Nanobody variants against a Streptomyces carrier domain-containing protein

The target was a carrier domain-containing protein from Streptomyces, or possibly one domain of it: MSMTYELIVGVLVEKFSVPPNRITPEAVLGDLDLDSLARLEFAETLRESLGAELADDEVVPSTTLAALAVLAEERTA

The starting nanobody, numbered sequentially along its chain, was: QLQLVESGGGLVQPGGSLRLSCEASGFTFSLHAMYWYRQAPGKQRELVAFIWPDGEAHYADSVKGRFTISRDNAKNTVYLQMNSLRPEDTAIYYCAKLPSSGSSLRMYWGKGTPVTVSS

Backbone model:
Amino acid sequence: MSMTYELIVGVLVEKFSVPPNRITPEAVLGDLDLDSLARLEFAETLRESLGAELADDEVVPSTTLAALAVLAEERTA
Amino acid sequence: QLQLVESGGGLVQPGGSLRLSCEASGFTFSLHAMYWYRQAPGKQRELVAFIWPDGEAHYADSVKGRFTISRDNAKNTVYLQMNSLRPEDTAIYYCAKLPSSGSSLRMYWGKGTPVTVSS
């Protein structure tokens, strides 16, 4: 998996205490118990850690972690 | 209070090597992933490498095969061995830690250690 994906895993584990066994590329944010505030904080953390400017409508409950990694890579050049 | 203090930067010729160190305090170092970033003049800060508590390491494509991240949990220290340095590696290098639940919204950054690769 890409370093971008592995950083996303790091944020979920470290900041949001998501159990590692629930984290797969196919997982969606809604299944990881991130409510709307947590998703905003998640996007902010990715902006700081990756330089990825993700829109609010890109970080929604239906967003898979694999899709998120692709979007983040596209935003960091 | 959490502190990250980098050292080991300097001026080196292309093809040379440097070893950066980051001493950490104020948290249980052995339980947390540690990150190296760099920021070249006029550019965004970018992730270079990071290392999980068990020693599993990940690298940006631009440095893979040339840089090695390692950690010594007994010394609360993470290292970045930089070999085959190129002018494009010129940057300020930062040690970092991700925010933890319940403590901070923001990344923790060290002061930075400058690296210049120039003939």
């Amino acid at each position: 998996m890409s370093m971008t994906y592995e950083l996303i895993v790091g944020v979920l584990v470290e900041k949001f205490s998501v159990p590692p066994n629930r984290i797969t590329p196919e997982a969606v944010l809604g299944d990881l118990d991130l409510d709307s505030l947590a998703r905003l904080e998640f996007a902010e953390t990715l902006r700081e850690s990756l330089g990825a400017e993700l829109a609010d409508d890109e970080v929604v409950p239906s967003t898979t972690l694999a899709a998120l990694a692709v979007l983040a890579e596209e935003r960091t050049a | 209070q959490l502190q990250l203090v980098e050292s080991g930067g300097g001026l080196v010729q292309p093809g040379g090597s440097l070893r950066l160190s980051c001493e950490a305090s104020g948290f249980t170092f052995s339980l947390h992933a540690m990150y190296w970033y760099r920021q070249a003049p006029g550019k965004q800060r970018e992730l270079v490498a990071f290392i999980w508590p068990d020693g599993e390491a990940h690298y940006a494509d631009s440095v893979k095969g040339r840089f090695t991240i390692s950690r010594d949990n007994a010394k609360n220290t993470v290292y970045l061995q930089m070999n085959s340095l190129r002018p494009e590696d010129t940057a300020i290098y930062y040690c970092a830690k991700l925010p933890s639940s319940g403590s901070s919204l923001r990344m923790y950054w060290g002061k930075g250690t400058p690296v210049t690769v120039s003939s």

Structures and outcomes alike were computed, so each verdict came from a prediction and not an assay.

1. The first variant changed Leu98 to Arg and Pro99 to Gly in the binder's CDR3. Leu98 had rested against target Leu7, Gly10, Val11 and Glu14, and Pro99 against target Lys15 and Thr45. The pair greatly weakened predicted binding, and the starting nanobody remained the working design. No reliable bound arrangement emerged. A charge on a largely nonpolar helix face or a loosened loop could each have been responsible.

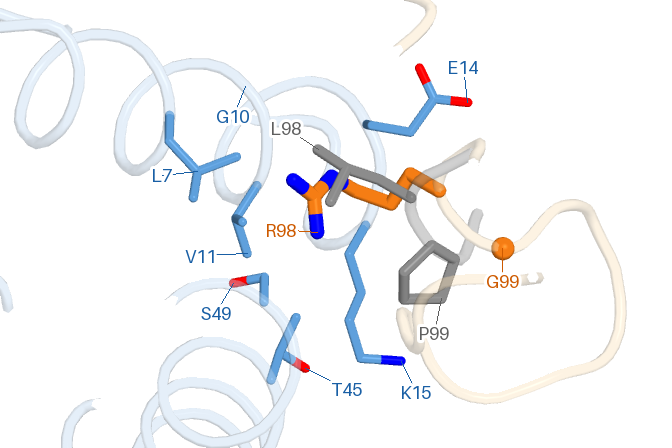
Leu98 to Arg and Pro99 to Gly are overlaid on the earlier pose, with old side chains gray, new ones orange, and target residues including Leu7, Val11 and Lys15 blue. The close-ups each come from a single predicted structure, whose polar contacts are dashed; some don't hold up in repeat predictions, and the text doesn't count them.

2. Lys97 to His and Leu98 to Lys altered CDR3, where Lys97 had formed a salt bridge with target Glu14 and Leu98 had covered the adjoining helix surface. The computed verdict was strongly unfavorable, and neither mutation was kept. The binder could not be placed with confidence. Burying a charge at position 98 was a plausible cause, though its effect could not be separated from the loss of Lys97.

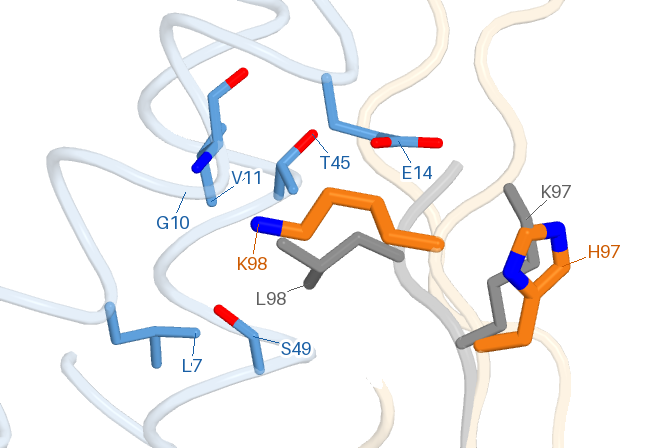
Lys97 to His and Leu98 to Lys are overlaid on the earlier pose beside target Leu7, Val11 and Glu14.

3. Leu98 to Arg was next made alone, replacing the binder side chain that touched target Leu7, Gly10, Val11 and Glu14. The variant was predicted to perform far worse than the working design and was dropped. It again gave no dependable complex, so this mutation was damaging even with Pro99 intact. The patch probably needed a compact hydrocarbon group and could not repay the cost of stripping water from arginine.

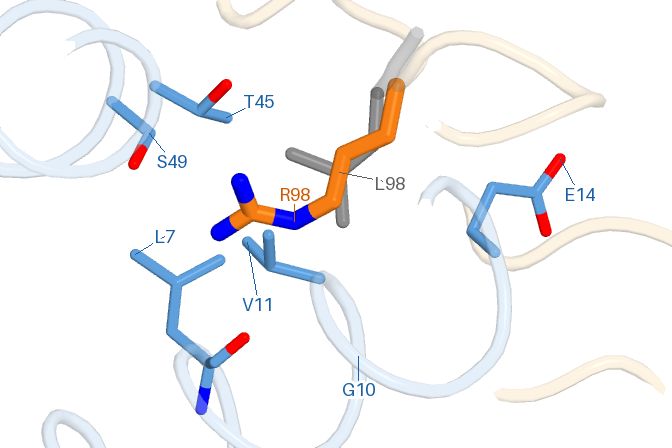
Leu98 to Arg is overlaid on the earlier pose beside target Leu7, Gly10, Val11 and Glu14.

4. His32 to Ile in CDR1 was combined with Phe50 to Tyr in CDR2. His32 had leaned on target Glu14 and hydrogen-bonded to it, while Phe50 had covered target Met3, Glu6 and Leu7. The mutations sharply reduced modelled binding and were discarded. With no trustworthy structure, the cause remained open between a lost polar contact and a poorly accommodated hydroxyl, or both.

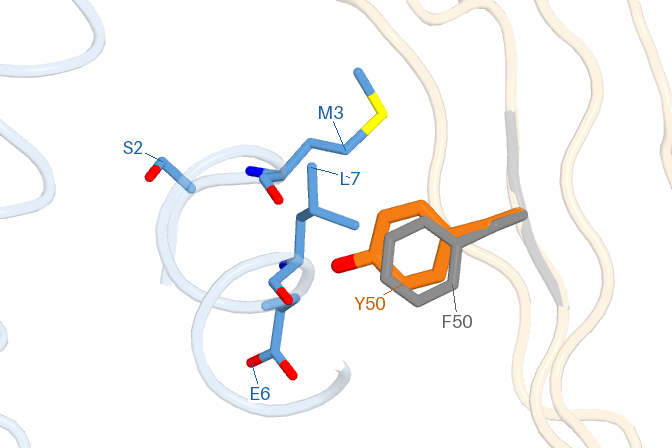
Phe50 to Tyr is overlaid on the earlier pose beside target Met3, Glu6 and Leu7.

5. Tyr35 to Phe removed the hydroxyl from a CDR1 ring that lay against target Leu7. The prediction was favorable, and this variant became the working design. Phe35 kept the contact, suggesting that a plain ring better suited the nonpolar leucine. The backbones of binder Ala33 and Ser103 gained hydrogen bonds to target Glu14 and Lys15, respectively. Meanwhile Glu14 lost its salt bridge to binder Lys97 and its hydrogen bond to Ser100, and binder Ser101 no longer packed against Lys15.

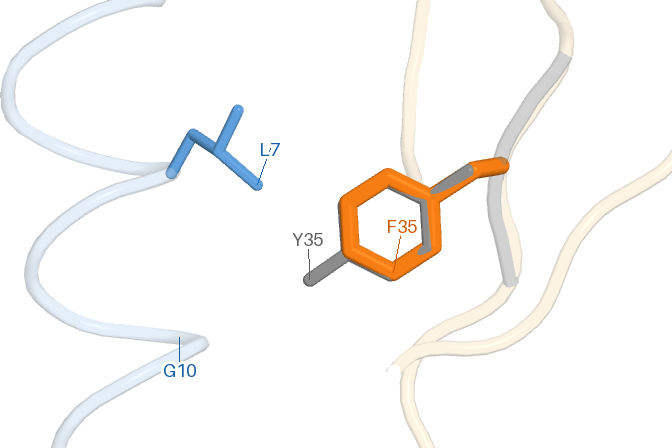
Tyr35 to Phe is shown with target Leu7 and Gly10.

6. Ser101 to Trp replaced a CDR3 residue that had made backbone-to-backbone hydrogen bonds with target Glu14 and Lys15, plus a hydrogen bond to target Ser17. The variant fell far below the working design in the prediction and was set aside. Trp101 retained only the bond to Glu14, and binder Ser103 lost its backbone bond to Lys15. The bulky indole probably disturbed the loop's fit around the end of the target helix.

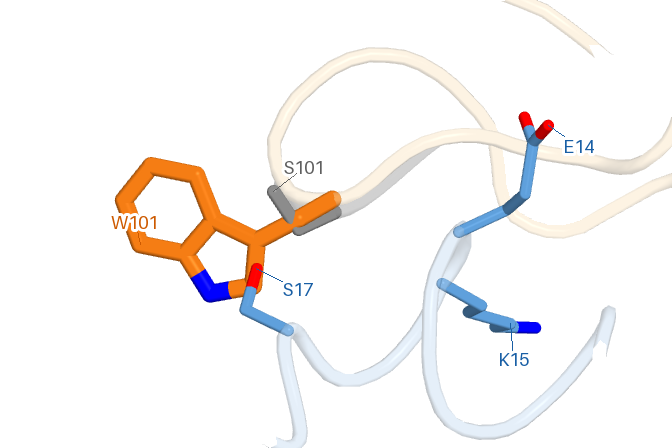
Ser101 to Trp is shown with target Glu14, Lys15 and Ser17.

7. Phe50 to Tyr was paired with Tyr59 to Val in CDR2. Phe50 had lain across target Met3, Glu6 and Leu7, whereas Tyr59 had only grazed Met3. Together they severely weakened predicted binding and were not retained. The binder's placement was uncertain. A second poor result with Tyr50 cast suspicion on its hydroxyl, although neither variant isolated it.

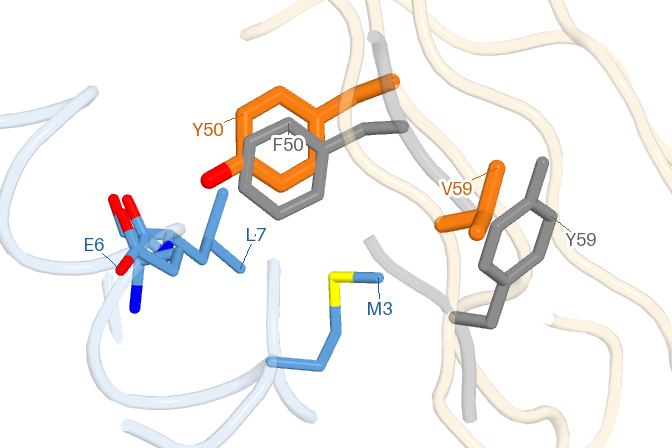
Phe50 to Tyr and Tyr59 to Val are shown with target Met3, Glu6 and Leu7.

8. Ser100 to Tyr changed a CDR3 residue whose backbone had hydrogen-bonded to target Lys15 in the working design. The computed effect was unfavorable, so serine stayed. Tyr100 lost that bond and merely brushed target Glu14 and Lys15, although binder Lys97 regained its salt bridge to Glu14. The large ring apparently offered too little packing to replace the backbone contact.

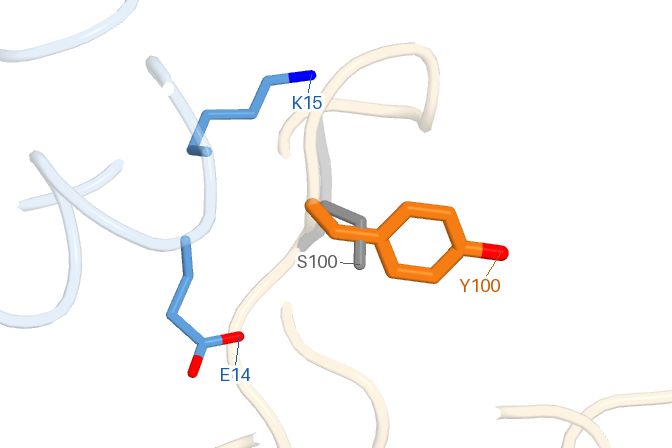
Ser100 to Tyr is shown with target Glu14 and Lys15.

9. Pro99 to Tyr and Ser101 to Asp were made together in CDR3. Pro99 had touched target Lys15 and Thr45, and Ser101 had hydrogen-bonded to target Glu14, Lys15 and Ser17. The variant was predicted to fare much worse than the working design, which stood. No credible complex was obtained. Replacing the rigid proline may have altered the loop's shape, but the aspartate's share was unknown.

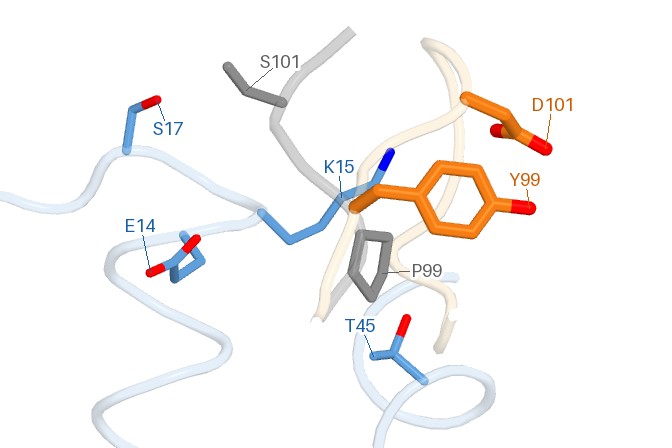
Pro99 to Tyr and Ser101 to Asp are overlaid on the earlier pose beside target Glu14, Lys15, Ser17 and Thr45.

10. His32 to Tyr in CDR1 accompanied Ser103 to Asp in CDR3. His32 had both packed against and hydrogen-bonded to target Glu14, and the Ser103 backbone had bonded to target Lys15. The pair strengthened predicted binding and entered the working design. Tyr32 rested on Glu14 without the hydrogen bond, and Asp103 kept the backbone bond. Binder Leu98 lost contact with Glu14, and binder Ser101 lost its bond to Lys15. A broader ring or a negative charge near the lysine may have helped, but the contacts did not explain the gain.

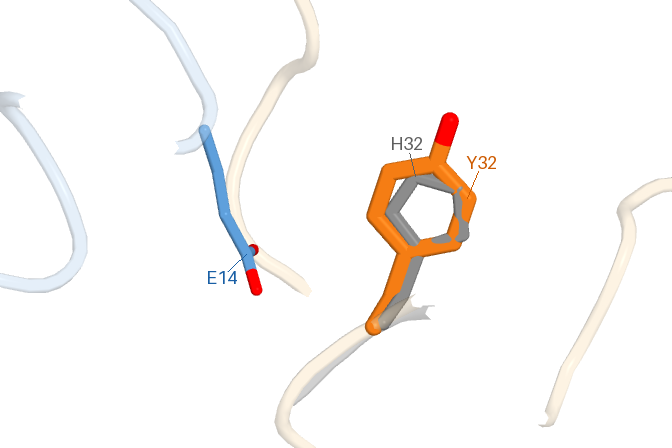
His32 to Tyr is shown with target Glu14.

11. Phe50 to His exchanged the CDR2 ring that had covered target Met3, Glu6 and Leu7. The modelled effect on binding was strongly unfavorable, and phenylalanine was retained. The variant had no reliable position on the target. Histidine is smaller and more polar, so this single mutation suggested a need for a fully nonpolar ring, consistent with both Tyr50 variants.

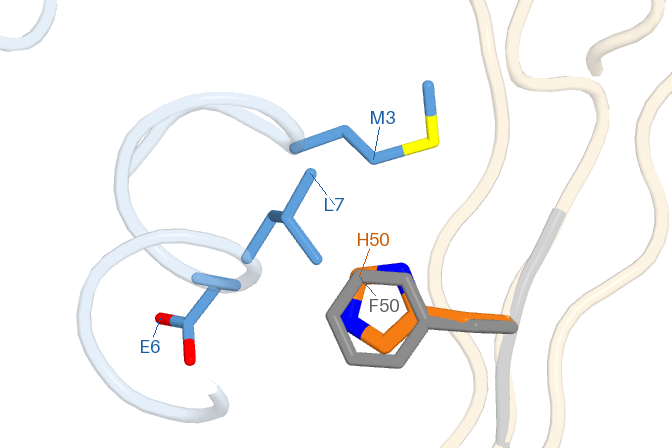
Phe50 to His is overlaid on the earlier pose beside target Met3, Glu6 and Leu7.

12. Tyr32 to Trp enlarged the CDR1 ring resting on target Glu14. In the prediction, the variant performed far worse than the working design and was dropped. Trp32 still touched Glu14, but binder Pro99 lost its contact with target Thr45. The larger ring may have nudged CDR3, though so small a change in contacts hardly accounted for the size of the loss.

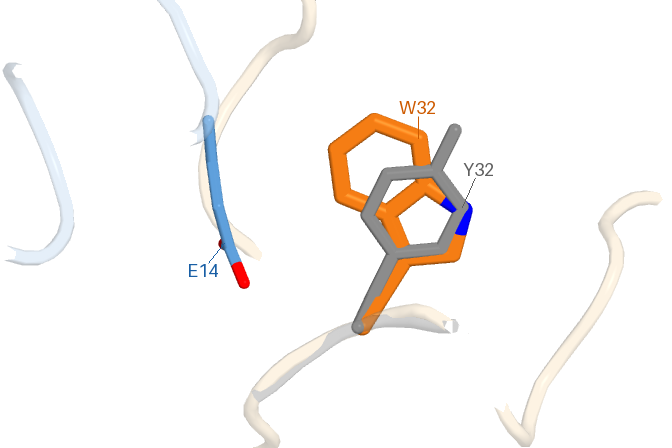
Tyr32 to Trp is shown with target Glu14.

13. Tyr32 to Asn and Ser100 to Asn changed the binder's ring on target Glu14 and a residue whose backbone had bonded to target Lys15. They greatly lowered expected binding and were not carried forward. Asn32 scarcely reached Glu14, while Asn100 kept its backbone bond and binder Ser101 regained one with Lys15. Lost packing at position 32 seemed the likelier cause, without being isolated.

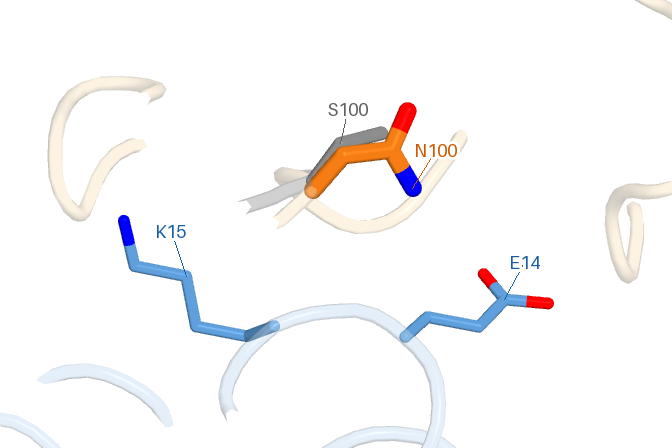
Ser100 to Asn is shown with target Glu14 and Lys15.

14. Leu31 to Asn in CDR1 was combined with Glu56 to Thr in CDR2. Leu31 had grazed target Glu14, and Glu56 had sat near target Glu6. The computed verdict was favorable, and both joined the working design. Asn31 remained marginal and Thr56 made no lasting contact, while binder Arg106 gained packing against target Glu48. Relief of repulsion between Glu56 and Glu6 was a reasonable explanation, though a more polar residue at position 31 may also have contributed.

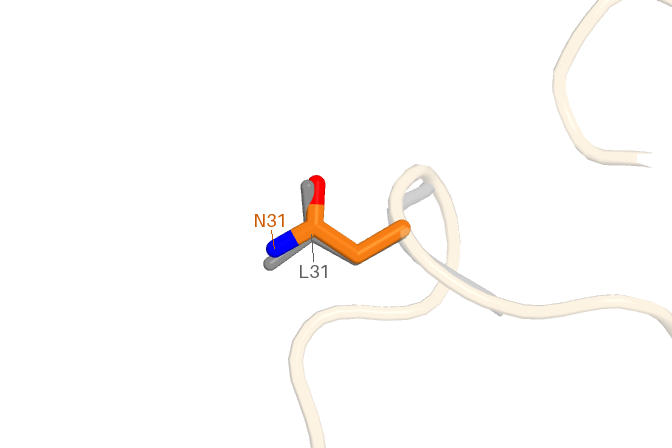
Leu31 to Asn is shown with no target residue near enough to be drawn.

15. Ser101 to Glu altered a CDR3 residue that now shared a backbone-to-backbone hydrogen bond with target Glu14. The variant was predicted to perform about on par with the working design and was not adopted. Glu101 kept that bond and added one to target Ser17, but packing was lost between binder Leu47 and target Leu7, and between binder Arg106 and target Glu48. The position apparently accepted a flexible polar side chain more readily than tryptophan.

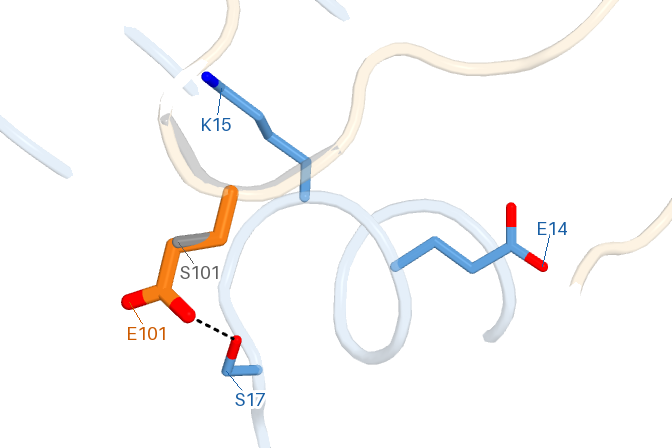
Ser101 to Glu is shown with target Glu14, Lys15 and Ser17.

16. Tyr32 to Glu and Leu98 to Trp replaced the binder residues lying on target Glu14 and on target Gly10 and Val11, respectively. The pair weakened modelled binding by a wide margin and was rejected. Glu32 held no stable contact, while Trp98 reached target Leu7, Val11 and Lys15 and hydrogen-bonded to target Ser49. Among other shifts, binder Trp52 moved its contact from target Val9 to Glu14, and binder Ala33 lost its bond to Glu14. Repulsion between glutamates or crowding by the indole could have outweighed the new contacts.

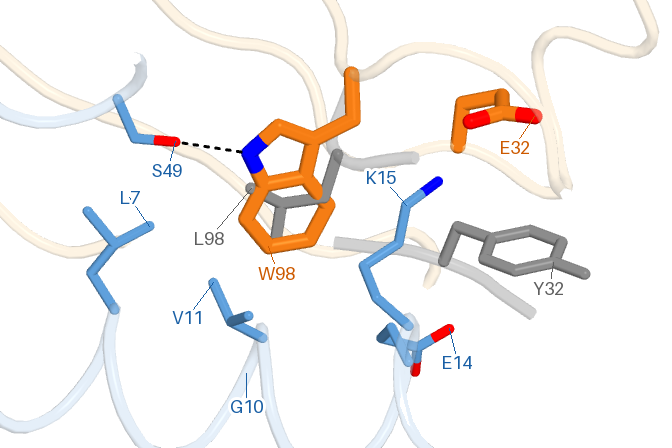
Tyr32 to Glu and Leu98 to Trp are shown with target Leu7, Val11, Glu14, Lys15 and Ser49.

17. Leu105 to Tyr changed a CDR3 side chain that had lain against target Glu41 and Glu44. The predicted effect was roughly neutral, and leucine stayed. Tyr105 kept both contacts and added a backbone hydrogen bond to target Thr45, and binder Trp109 gained packing against target Glu48. However, binder Ser100 and Ser104 lost their bonds to target Lys15, and binder Leu47 parted from target Leu7. The gains and losses probably cancelled.

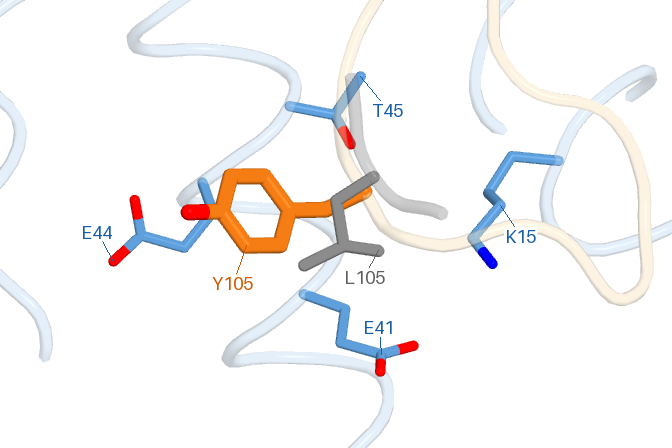
Leu105 to Tyr is shown with target Lys15, Glu41, Glu44 and Thr45.

18. Tyr59 to His in CDR2 accompanied Pro99 to Ala in CDR3. Tyr59 had brushed target Met3, and Pro99 had sat against target Lys15 and Thr45. The variant was computed to perform far worse than the working design and was discarded. Ala99 only skimmed target Glu14 and Lys15, and the loop's backbone bonds were rearranged: binder Ser101 switched from Glu14 to Lys15, and binder Leu105 replaced Asp103 as a partner of Lys15. This suggested that proline both filled space and organized the loop, though His59 could not be cleared.

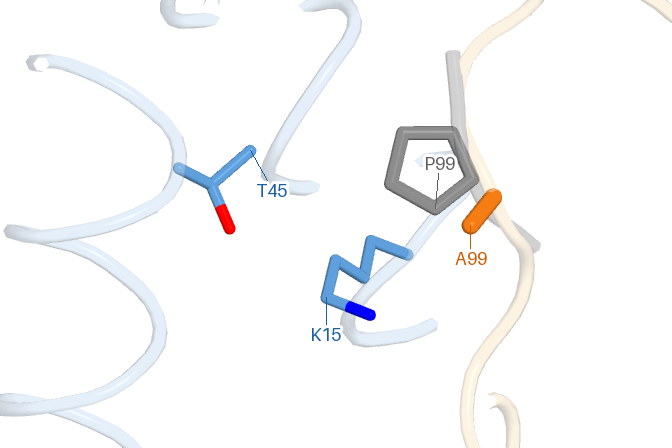
Pro99 to Ala is shown with target Lys15 and Thr45.

19. Tyr32 to His in CDR1 was paired with Arg106 to Gly in CDR3. Tyr32 had rested on target Glu14, and Arg106 had formed salt bridges with target Glu44 and Glu48 while packing against the latter. The mutations weakened predicted binding and were not kept. His32 recovered its hydrogen bond to Glu14, but Gly106 hardly met Glu48, and binder Ser100 lost its bond to target Lys15. New contacts from binder Leu98 and Leu105 apparently did not compensate. The missing salt bridges were a likely cost, possibly alongside the reversal at position 32.

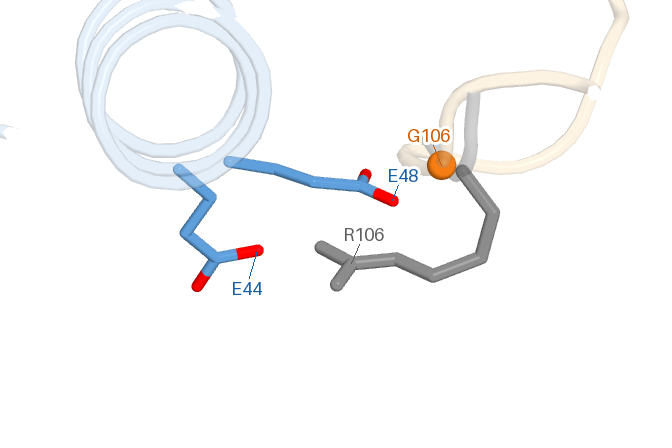
Arg106 to Gly is shown with target Glu44 and Glu48.

The best design overall was variant 14, which carried Leu31 to Asn, His32 to Tyr, Tyr35 to Phe, Glu56 to Thr and Ser103 to Asp. It was predicted to bind far better than the starting nanobody, with a confidently modelled interface. Its sequence was: QLQLVESGGGLVQPGGSLRLSCEASGFTFSNYAMFWYRQAPGKQRELVAFIWPDGTAHYADSVKGRFTISRDNAKNTVYLQMNSLRPEDTAIYYCAKLPSSGDSLRMYWGKGTPVTVSS

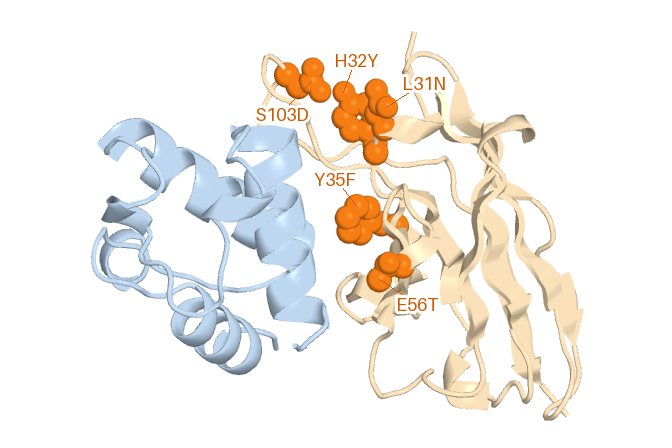
The whole final complex is shown with the target pale blue, the binder pale orange, and side chains that differ from the start as orange spheres.

The predictions favored a binder that covered the target helix from Met3 to Val11 with nonpolar side chains. Single mutations supported phenylalanine at binder positions 35 and 50 and leucine at 98, while binder Leu47, Trp52 and His58 completed that surface but were never varied. Around target Glu14 and Lys15, the preferred binder offered a single aromatic ring at 32, proline at 99, and backbone hydrogen bonds from Ala33, Ser100, Ser101, Asp103 and Ser104.

On the target's acidic stretch from Glu41 to Ser49, the favored design set Arg106 against target Glu44 and Glu48, with further contacts from the unvaried binder residues Tyr37, Met107 and Trp109. Tyrosine was tolerated at binder position 105, as was glutamate at 101. The predictions argued against a positive charge at 98, a polar ring at 50, tryptophan at 32 or 101, and tyrosine at 100. Less directly, paired mutations argued against replacing Pro99 or Arg106, or leaving an acidic binder residue at 56 near target Glu6.